# Substitutions at the interface of a nanobody and a nucleoid-associated protein

The starting design was a 124-residue nanobody (VHH) whose three binding loops, CDR1 to CDR3, sat across an acidic, partly nonpolar face of the nucleoid-associated protein B1H07_02705 from Campylobacterota. All structures and binding effects described here were predicted by computation, and none was measured experimentally.

Target sequence: MFDPKDMSGMFEKLQEYSKQAREEQSQQIFNSSVGGGMVDISINGINEVVELNIDDELLDDKDSLKILLISAINDVLKQAEKNKEQQAVSLLSKVSPKTTE

Starting design: QVQLVESGGSLVQPGGSLRLSCAASGRGSNFLSMGWFRQAPGKEREFVAAIRLFVGDTNYADSAKGRFTLSRDNTKNTVYLQMNSLKPDDTAVYYCAAGRSGKLTDDASRVDYWGQGTQVTVSS

Backbone model:
């Protein structure tokens, strides 16, 4: 049987680490540049877009814009997803009472 | 400096085939389109074919449709013009063209960069 106080204390620690991890993630930057620099995008670790540059030549070429924009967005989202996975693993190792022997 | 380097021009017999290539290099090689124009002696430079590099769709002059095929490599810095069923009327200097605009079709004024040209001669 689990002691409710032990579970409550562990839950509070996990919430605090999760809040800290989210704050650290918001300050991380991921970048992608595609089409020789015709689309540049930057996002932070909480998937907010913080910079977007689109070359003026794409403004009247909708098909090229769509392809390059999708490529850039997917690239930065993949980068951020990999980073979240690494941080989640790191967080679990910090709160785990089990040490490898 | 952006540079367009053509190759593949040669002398061929009527009905023959020839493959032209054009490689783009240099700083600022961010084109949306590449293609080919040609100029026969005493004539204006005329559109042959163009491709939008990221979309992959092609446009051909009426004189090229069904005989010429424009394609690109995986890097989108090189384009190829496969020319089949060549006729004496196809004799010209063939110029690689590149544009930052995706509308490099039948209007030479939209070309931002020209190659130096490669001679194609179709004769018996």
């Amino acid at each position: 049987m689990f002691d409710p106080k032990d579970m409550s204390g562990m839950f509070e620690k996990l919430q605090e680490y999760s809040k800290q991890a989210r704050e650290e993630q918001s300050q991380q930057i991921f970048n992608s540049s595609v089409g020789g620099g015709m689309v540049d995008i930057s996002i932070n670790g909480i998937n907010e877009v913080v910079e977007l540059n689109i070359d003026d030549e794409l403004l009247d070429d909708k098909d090229s814009l769509k392809i390059l924009l999708i490529s850039a967005i997917n690239d930065v989202l993949k980068q951020a997803e990999k980073n979240k996975e690494q941080q989640a693993v790191s967080l679990l190792s910090k709160v785990s009472p089990k040490t490898t022997e | 400096q952006v540079q367009l380097v053509e190759s593949g021009g040669s002398l061929v017999q009527p009905g023959g085939s020839l493959r032209l290539s054009c490689a783009a290099s240099g700083r600022g090689s961010n084109f949306l389109s590449m293609g080919w124009f040609r100029q026969a002696p005493g004539k204006e430079r005329e559109f042959v074919a163009a491709i939008r590099l990221f979309v992959g769709d092609t446009n051909y002059a009426d004189s090229a449709k069904g005989r010429f095929t424009l394609s690109r490599d995986n890097t989108k810095n090189t384009v190829y013009l496969q020319m089949n069923s060549l006729k004496p009327d196809d004799t010209a200097v063939y110029y690689c063209a590149a544009g930052r605009s995706g509308k490099l079709t039948d209007d030479a004024s939209r070309v931002d960069y020209w190659g130096q040209g490669t001679q194609v001669t179709v004769s018996s």

Residues are numbered sequentially along each chain, without an antibody numbering scheme. Binder Asn30 and Leu32 in CDR1 lay against target Met38, beside the target's Gly35–Gly37 loop. In CDR2, binder Phe54 spanned target Gly35 and Leu68, while binder Val55 rested on a helix at target Asp63 and Ser64. Three basic binder residues formed salt bridges: Arg52 in CDR2 with target Asp61 and Asp63, and Arg100 and Lys103 in CDR3 with target Asp55 and Asp60, respectively. This design served as the first running best.

## CDR2 and the target helix

Design 1 carried Phe54→Ser + Val55→Tyr + Lys103→Glu. The phenylalanine had touched target Gly35 and Leu68, the valine Asp63 and Ser64, and the lysine Asp60. If tested, it should, by prediction, come out far behind the running best. No reliable binding geometry emerged. Losing the phenylalanine ring and placing a carboxylate near target Asp60 were both plausible causes.

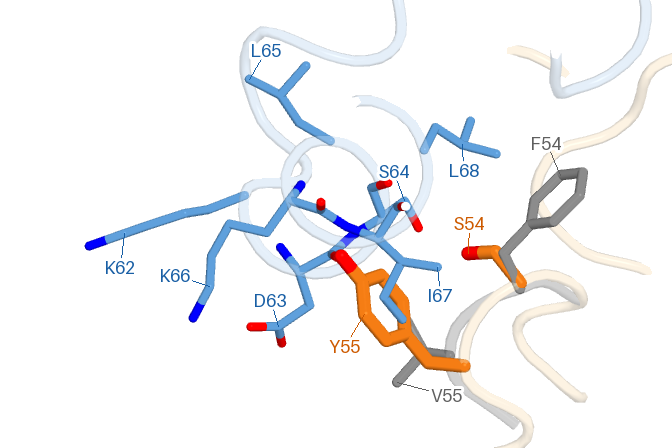
Val55→Tyr and Phe54→Ser are overlaid on the earlier pose near target Asp63, Ser64 and Leu68, with old side chains gray, new ones orange and target residues blue. In every panel, a dashed line is a polar contact in that particular model; the text counts only contacts that most of the models share.

Design 2, Arg52→Gln + Phe54→Leu + Gly102→Ala, replaced the arginine bridging target Asp61 and Asp63, the ring against target Gly35 and Leu68, and a glycine that grazed target Asp61. Incorporating these substitutions was predicted to reduce affinity sharply. The nanobody could not be placed with confidence, perhaps partly because neutral glutamine cannot offset two neighboring negative charges.

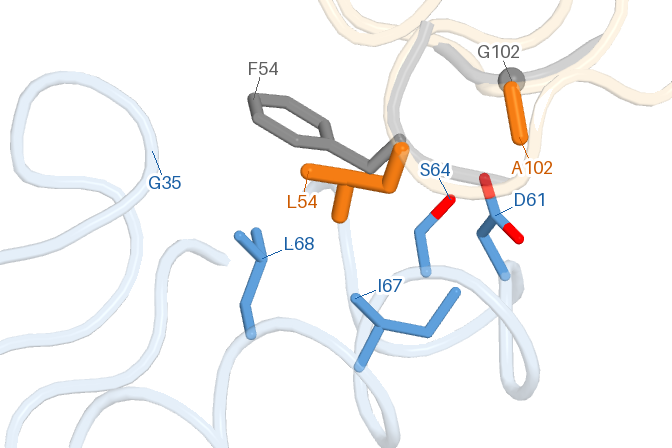
Phe54→Leu and Gly102→Ala are overlaid on the earlier pose near target Gly35, Asp61 and Leu68.

Design 3, Asn30→Gly + Arg52→Leu + Phe54→Leu, altered the same two CDR2 residues and the asparagine lying against target Gly36 and Met38. This combination was expected to lower affinity greatly. Its contacts were unresolved, but leucine at binder position 52 would probably leave target Asp61 and Asp63 without a charged partner.

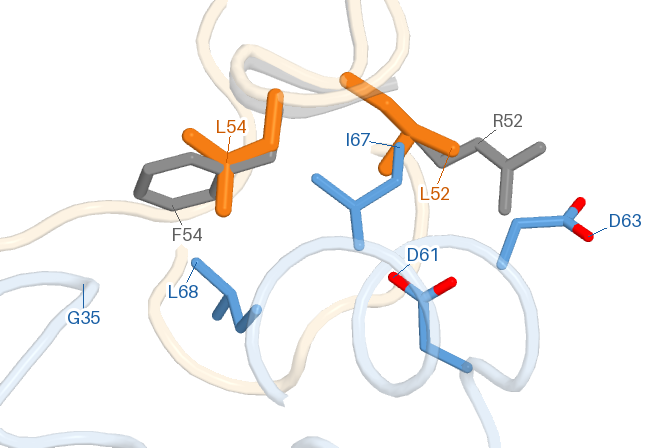
Phe54→Leu and Arg52→Leu are overlaid on the earlier pose near target Asp61, Asp63 and Leu68.

Design 4 introduced Leu32→Ile + Arg52→Ile + Gly102→Met. All three original residues had met target Asp61, and the leucine also reached target Met38, Glu57 and Leu58. Following these substitutions, modelled binding was severely impaired. No dependable arrangement was found. The loss of the arginine's salt bridges may have been compounded by bulk where a glycine had been.

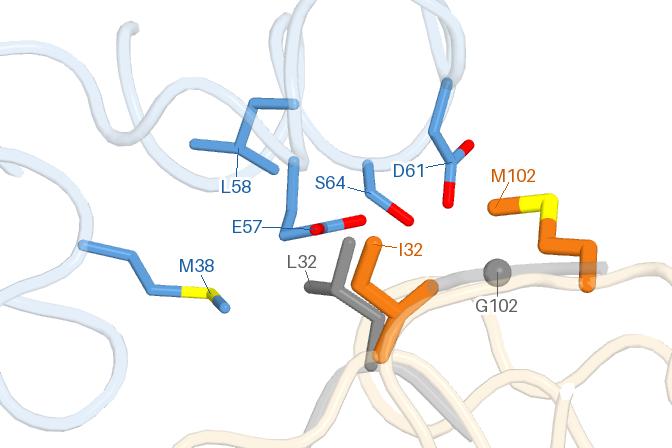
Leu32→Ile and Gly102→Met are overlaid on the earlier pose near target Met38, Leu58 and Asp61.

## The surface around target Met38 and Asp55

Design 5, Asn30→Tyr + Leu32→Asn + Arg100→Gln, changed both CDR1 residues resting on target Met38 and the arginine paired with target Asp55. In a test, it would be expected to trail the running best by a wide margin. The binding mode was uncertain. Removing the charge opposite target Asp55 may have contributed, although its effect could not be separated from the CDR1 changes.

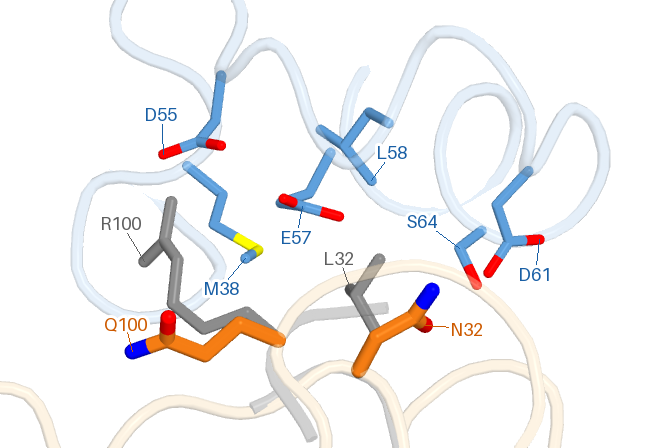
Leu32→Asn and Arg100→Gln are overlaid on the earlier pose near target Met38, Asp55 and Glu57.

Design 6, Leu32→Tyr + Phe54→Gln + Arg100→Thr, replaced side chains whose target partners included Met38, Leu68 and Asp55, respectively. Incorporating them was predicted to cut affinity steeply. No trustworthy complex was obtained. Tyrosine may have been too large for the leucine's site, while the other substitutions gave up a ring and a positive charge.

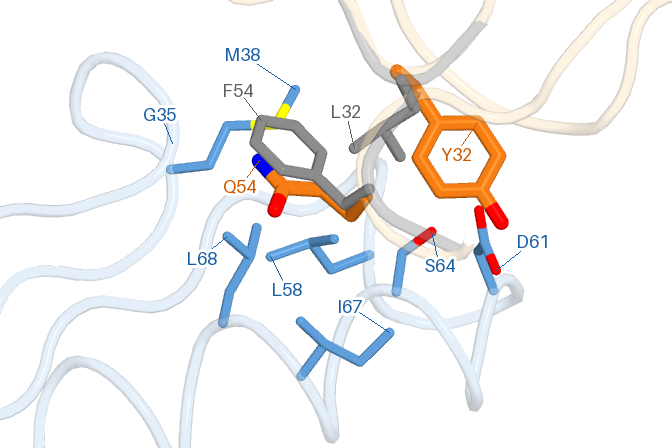
Leu32→Tyr and Phe54→Gln are overlaid on the earlier pose near target Gly35, Met38 and Leu68.

Design 7 combined Phe54→Gly + Arg100→Lys + Gly102→Ala. The phenylalanine had covered target Gly35 and Leu68, the arginine had met target Asp55 and Glu57, and the glycine had skimmed target Asp61. These substitutions in the binder were expected to lower affinity markedly. The interface could not be defined. Lysine preserved the charge, so removal of the ring seemed the likelier cause.

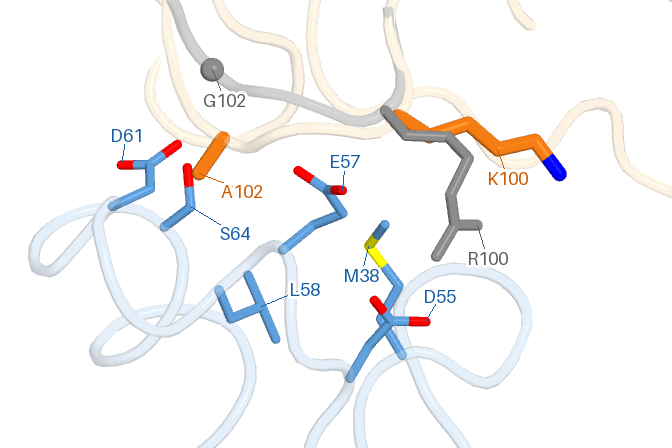
Arg100→Lys and Gly102→Ala are overlaid on the earlier pose near target Asp55, Glu57 and Asp61.

Design 8, Asn30→Ser + Leu32→Tyr + Phe54→Val, altered the two CDR1 contacts with target Met38 and the ring beside target Leu68. Following these substitutions, the computed complex showed much poorer binding. Its geometry was doubtful even though every charged residue remained, suggesting that salt bridges alone could not hold the interface.

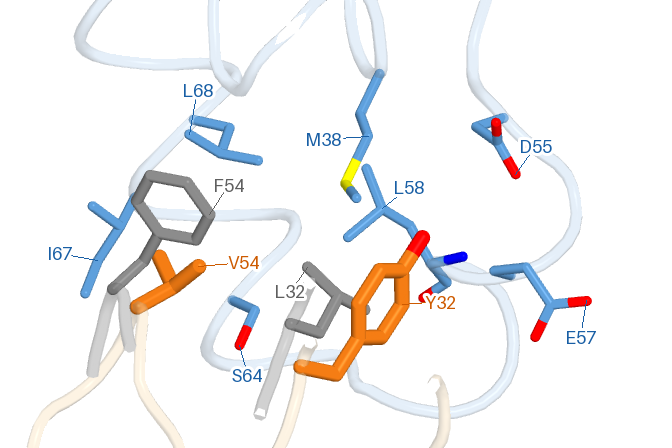
Leu32→Tyr and Phe54→Val are shown with target Met38, Leu58, Ile67 and Leu68.

Design 9 carried Leu32→Ala + Ser101→Asn + Lys103→Arg. The leucine had sat among target Met38, Glu57, Leu58 and Asp61, the serine had brushed target Glu57, and the lysine had paired with target Asp60. If tested, it would be predicted to fall well behind the running best. New contacts could not be assigned, but alanine may have been too short to reach target Met38.

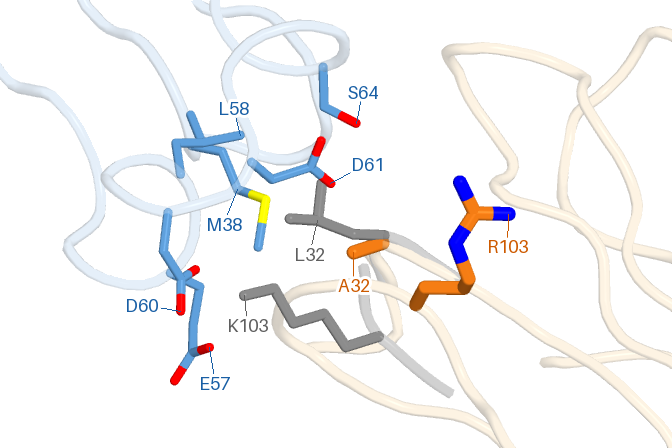
Leu32→Ala and Lys103→Arg are overlaid on the earlier pose near target Met38, Leu58 and Asp60.

Design 10 carried Asn30→Lys + Leu32→Asn + Phe54→Tyr. The asparagine had touched target Gly36 and Met38, the leucine the patch between target Met38 and Asp61, and the phenylalanine target Gly35 and Leu68. Incorporating these substitutions was predicted to boost affinity, and all three were carried forward in the new running best.

Binder Lys30 lay along target Gly37 and Met38 and formed a salt bridge with target Asp55. Binder Asn32 stayed against target Met38 and hydrogen-bonded to target Asp61 and Ser64, while Tyr54 kept the earlier ring's contacts. Elsewhere, binder Arg110 gained salt bridges with target Glu57 and Asp60. The gain probably reflected added polar pairing around retained nonpolar contacts, though no substitution was isolated. Leu32→Asn had also appeared in design 5, so its companions evidently mattered.

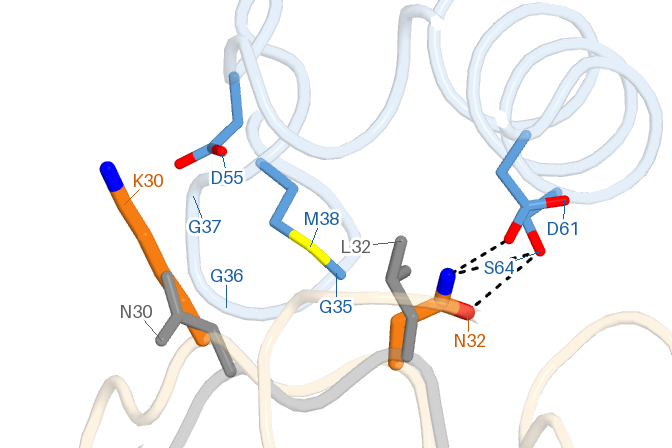
Leu32→Asn and Asn30→Lys are shown with target Met38, Asp55, Asp61 and Ser64.

## The target's glycine loop and its surroundings

Design 11, Ser29→Tyr + Lys30→Gln + Tyr54→Leu, replaced a serine at the edge of target Gly35 and Gly36, the lysine paired with target Asp55, and the ring against target Gly35 and Leu68. These substitutions were expected to lower affinity far below that of design 10. No convincing placement emerged, plausibly because a salt bridge and a flat packing surface were removed together.

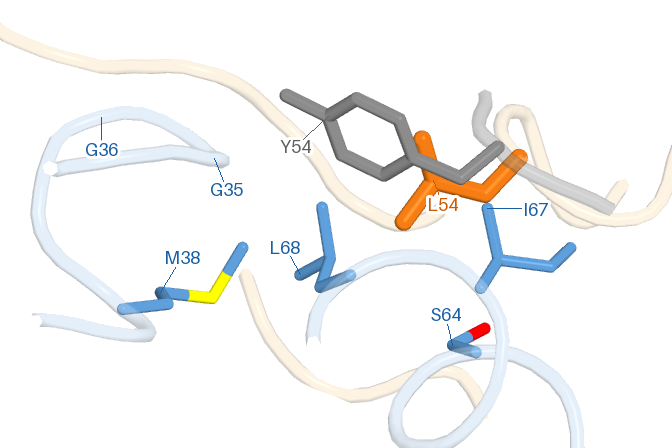
Tyr54→Leu is shown with target Gly35, Ile67 and Leu68.

Design 12 introduced Asn32→Leu + Tyr54→Val + Ala108→Glu. The asparagine had hydrogen-bonded to target Asp61 and Ser64, the tyrosine had spanned target Gly35 and Leu68, and the alanine had made no persistent contact. Following these substitutions, predicted binding was greatly impaired.

Binder Leu32 met target Met38, Leu58 and Asp61 without the hydrogen bonds. Val54 touched target Ser64, Ile67 and Leu68 but no longer reached Gly35, and binder Glu108 found no lasting partner. Binder Ser101 gained packing and a hydrogen bond with target Glu57, whereas binder Arg110 lost its bridge to that residue. Valine may have been too short to link the target's loop and helix, and extra negative charge may have suited this acidic face poorly.

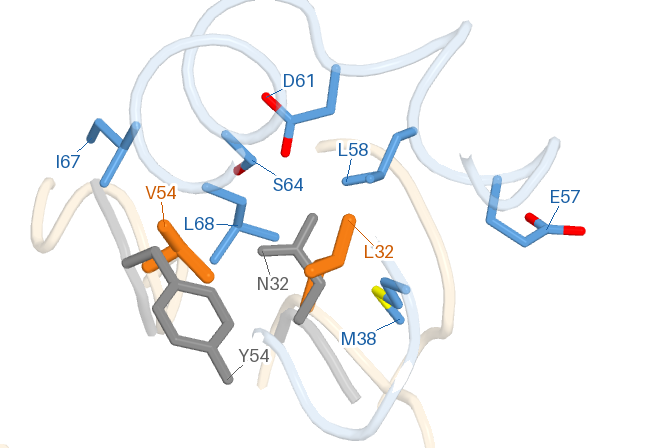
Asn32→Leu and Tyr54→Val are shown with target Met38, Asp61, Ser64 and Leu68.

Design 13, Gly28→Tyr + Lys30→Glu + Arg52→Glu, changed a glycine bordering target Gly36, the lysine at target Asp55, and the arginine at target Asp61 and Asp63. If tested, it would be expected to finish far behind the running best. The pose was indeterminate, and both charge reversals probably turned attraction into repulsion.

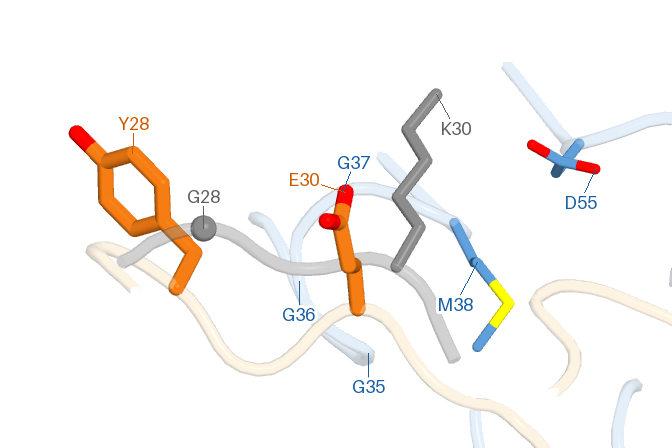
Lys30→Glu and Gly28→Tyr are overlaid on the earlier pose near target Gly36, Met38 and Asp55.

Design 14 combined Gly28→Lys + Ser29→Asn + Arg100→Gly. The first two residues had only skirted the target's glycine loop, whereas the arginine had bridged target Asp55 and Glu57. Incorporating these substitutions was predicted to reduce affinity.

Binder Lys28 and Asn29 remained peripheral, and Gly100 scarcely reached target Glu57. That glutamate gained a backbone hydrogen bond with binder Ser101, but lost its bridge to binder Arg110 and lay near the like-charged binder Asp112. Target Met38 exchanged contact with binder Asn32 for contact with Tyr54. Poorer charge pairing was the likely explanation, which a lysine at the rim apparently could not offset.

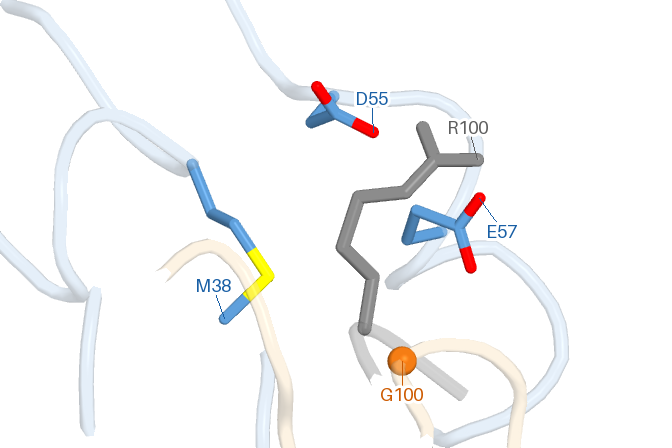
Arg100→Gly is shown with target Met38, Asp55 and Glu57.

Design 15 carried Ser29→Tyr + Phe31→Arg + Tyr54→Ser. The serine had lightly touched target Gly35 and Gly36, and the phenylalanine target Gly35 and Met38, while the tyrosine had rested on target Gly35 and Leu68. This set was expected to lower affinity substantially. No reliable contacts could be read, but a small polar serine was unlikely to replace the ring's packing.

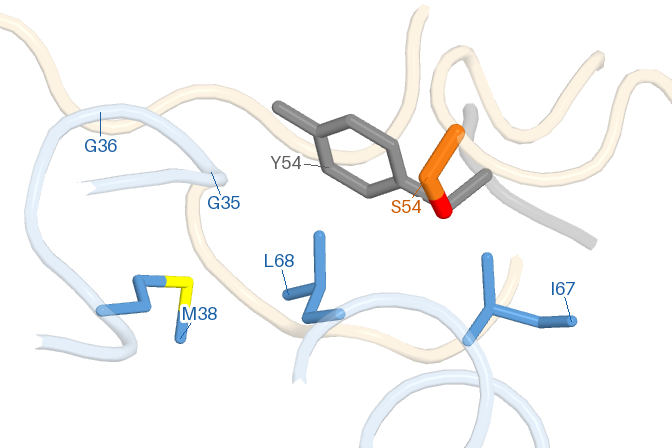
Tyr54→Ser is shown with target Gly35, Met38 and Leu68.

## The acidic stretch around target Asp61

Design 16, Phe31→Leu + Arg52→Tyr + Tyr54→Trp, altered a glancing contact with target Met38, the bridges to target Asp61 and Asp63, and the ring against target Leu68. Following these substitutions, the modelled complex showed far weaker binding. Its orientation was unsettled. The missing arginine could have accounted for this, so tolerance of tryptophan remained an open question.

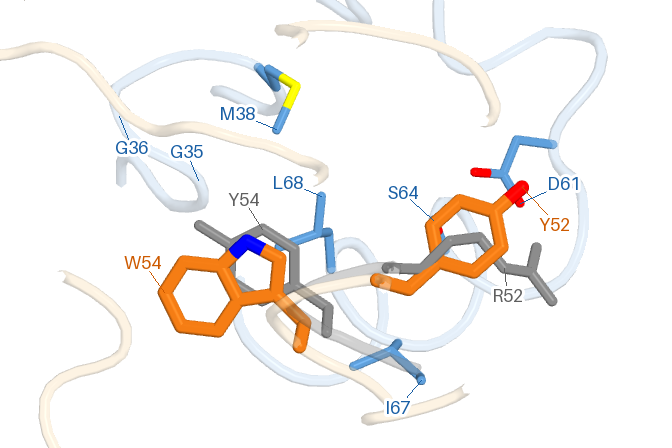
Tyr54→Trp and Arg52→Tyr are overlaid on the earlier pose near target Gly35, Asp61 and Leu68.

Design 17 introduced Ser29→Arg + Asn32→Val + Lys103→Arg. The serine had bordered target Gly35 and Gly36, the asparagine had met target Met38, Asp61 and Ser64, and the lysine had paired with target Asp60. If tested, it should, by prediction, come out ahead of the running best, and all three substitutions were carried forward.

Binder Arg29 stayed at the rim, and Val32 rested on target Met38 without the earlier hydrogen bonds. Binder Arg103 made no stable contact, and Arg110 also lost its bridge to target Asp60, while binder Lys30 gained packing against target Gly36 and Asp55. These contacts did not readily explain the improvement. Greater net positive charge or a closer fit of CDR1 may have contributed.

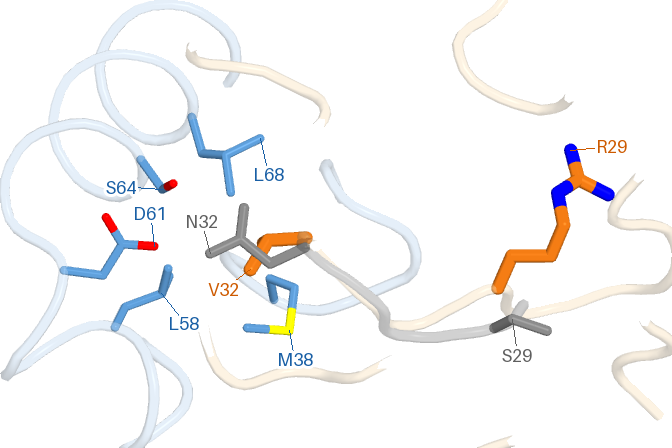
Asn32→Val and Ser29→Arg are shown with target Met38, Leu58, Asp61 and Ser64.

Design 18, Val32→Tyr + Arg52→Lys + Arg100→Lys, replaced the valine on target Met38, the arginine at target Asp61 and Asp63, and the arginine at target Met38, Asp55 and Glu57. Incorporating these substitutions was predicted to reduce affinity greatly relative to design 17. The complex could not be modelled reliably. Since charge was conserved, crowding by tyrosine or loss of arginine's broad hydrogen-bonding group was a plausible cause.

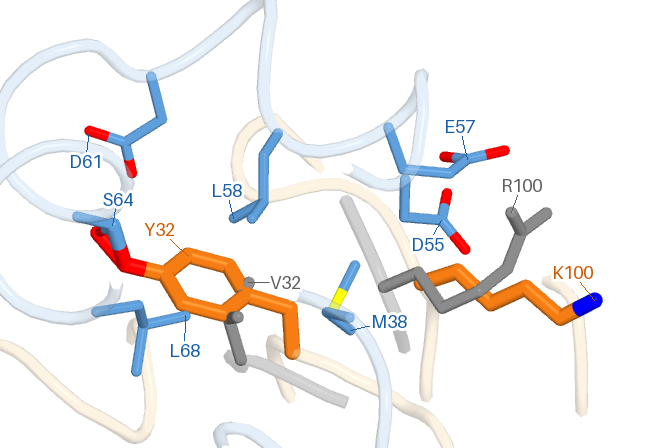
Val32→Tyr and Arg100→Lys are shown with target Met38, Asp55, Glu57 and Asp61.

Design 19, Gly28→Asp + Phe31→Trp + Arg52→Lys, changed two residues marginally touching the target's glycine loop and the arginine bridging target Asp61 and Asp63. These substitutions in the binder were expected to lower affinity severely. No well-supported pose resulted. Lysine may have engaged the two aspartates less well, although the added acid and larger ring could also have been responsible.

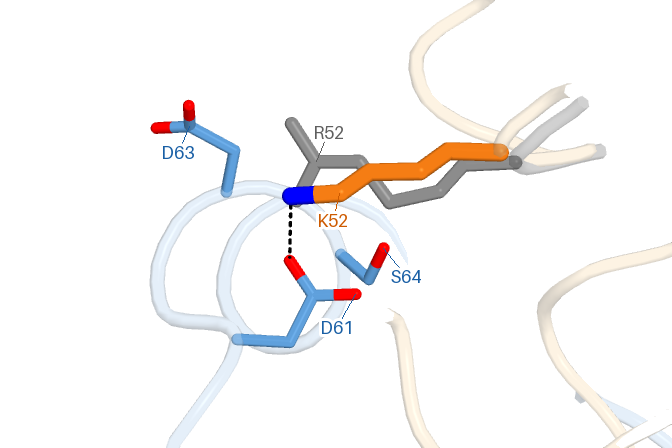
Arg52→Lys is shown with target Asp61, Asp63 and Ser64.

## The interface as a whole

Design 17 was the best overall and differed from the start by Ser29→Arg + Asn30→Lys + Leu32→Val + Phe54→Tyr + Lys103→Arg. It was predicted to bind far better than the starting design, with moderate confidence in the modelled interface.

Final design: QVQLVESGGSLVQPGGSLRLSCAASGRGRKFVSMGWFRQAPGKEREFVAAIRLYVGDTNYADSAKGRFTLSRDNTKNTVYLQMNSLKPDDTAVYYCAAGRSGRLTDDASRVDYWGQGTQVTVSS

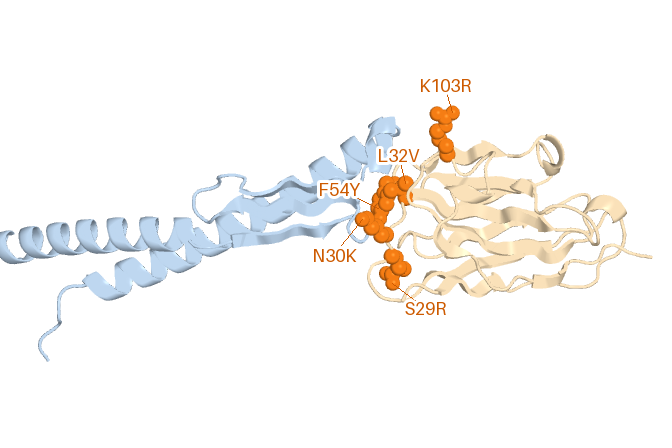
The final complex is shown with the target pale blue, the binder pale orange and side chains that differ from the start as orange spheres.

The predictions favored a binder that paired positive side chains with the target's aspartates while covering target Met38, Leu68 and the glycine loop. Binder Lys30 and Arg100 met target Asp55, with their long side chains also lying against Met38, and binder Arg52 bridged target Asp61 and Asp63. The favored packing residues were a compact valine or asparagine at binder position 32 and a tyrosine or phenylalanine at position 54, spanning target Gly35 and Leu68. Binder Val55 remained on the target helix, whereas a salt bridge to target Asp60 appeared dispensable.

The predictions disfavored every design that replaced binder Arg52 or Arg100, even with lysine, put a nonaromatic residue at position 54, placed tyrosine at position 32, or added an acidic residue to the loops. Because substitutions always came in groups, these preferences were inferred from recurring patterns and were not established for any single residue.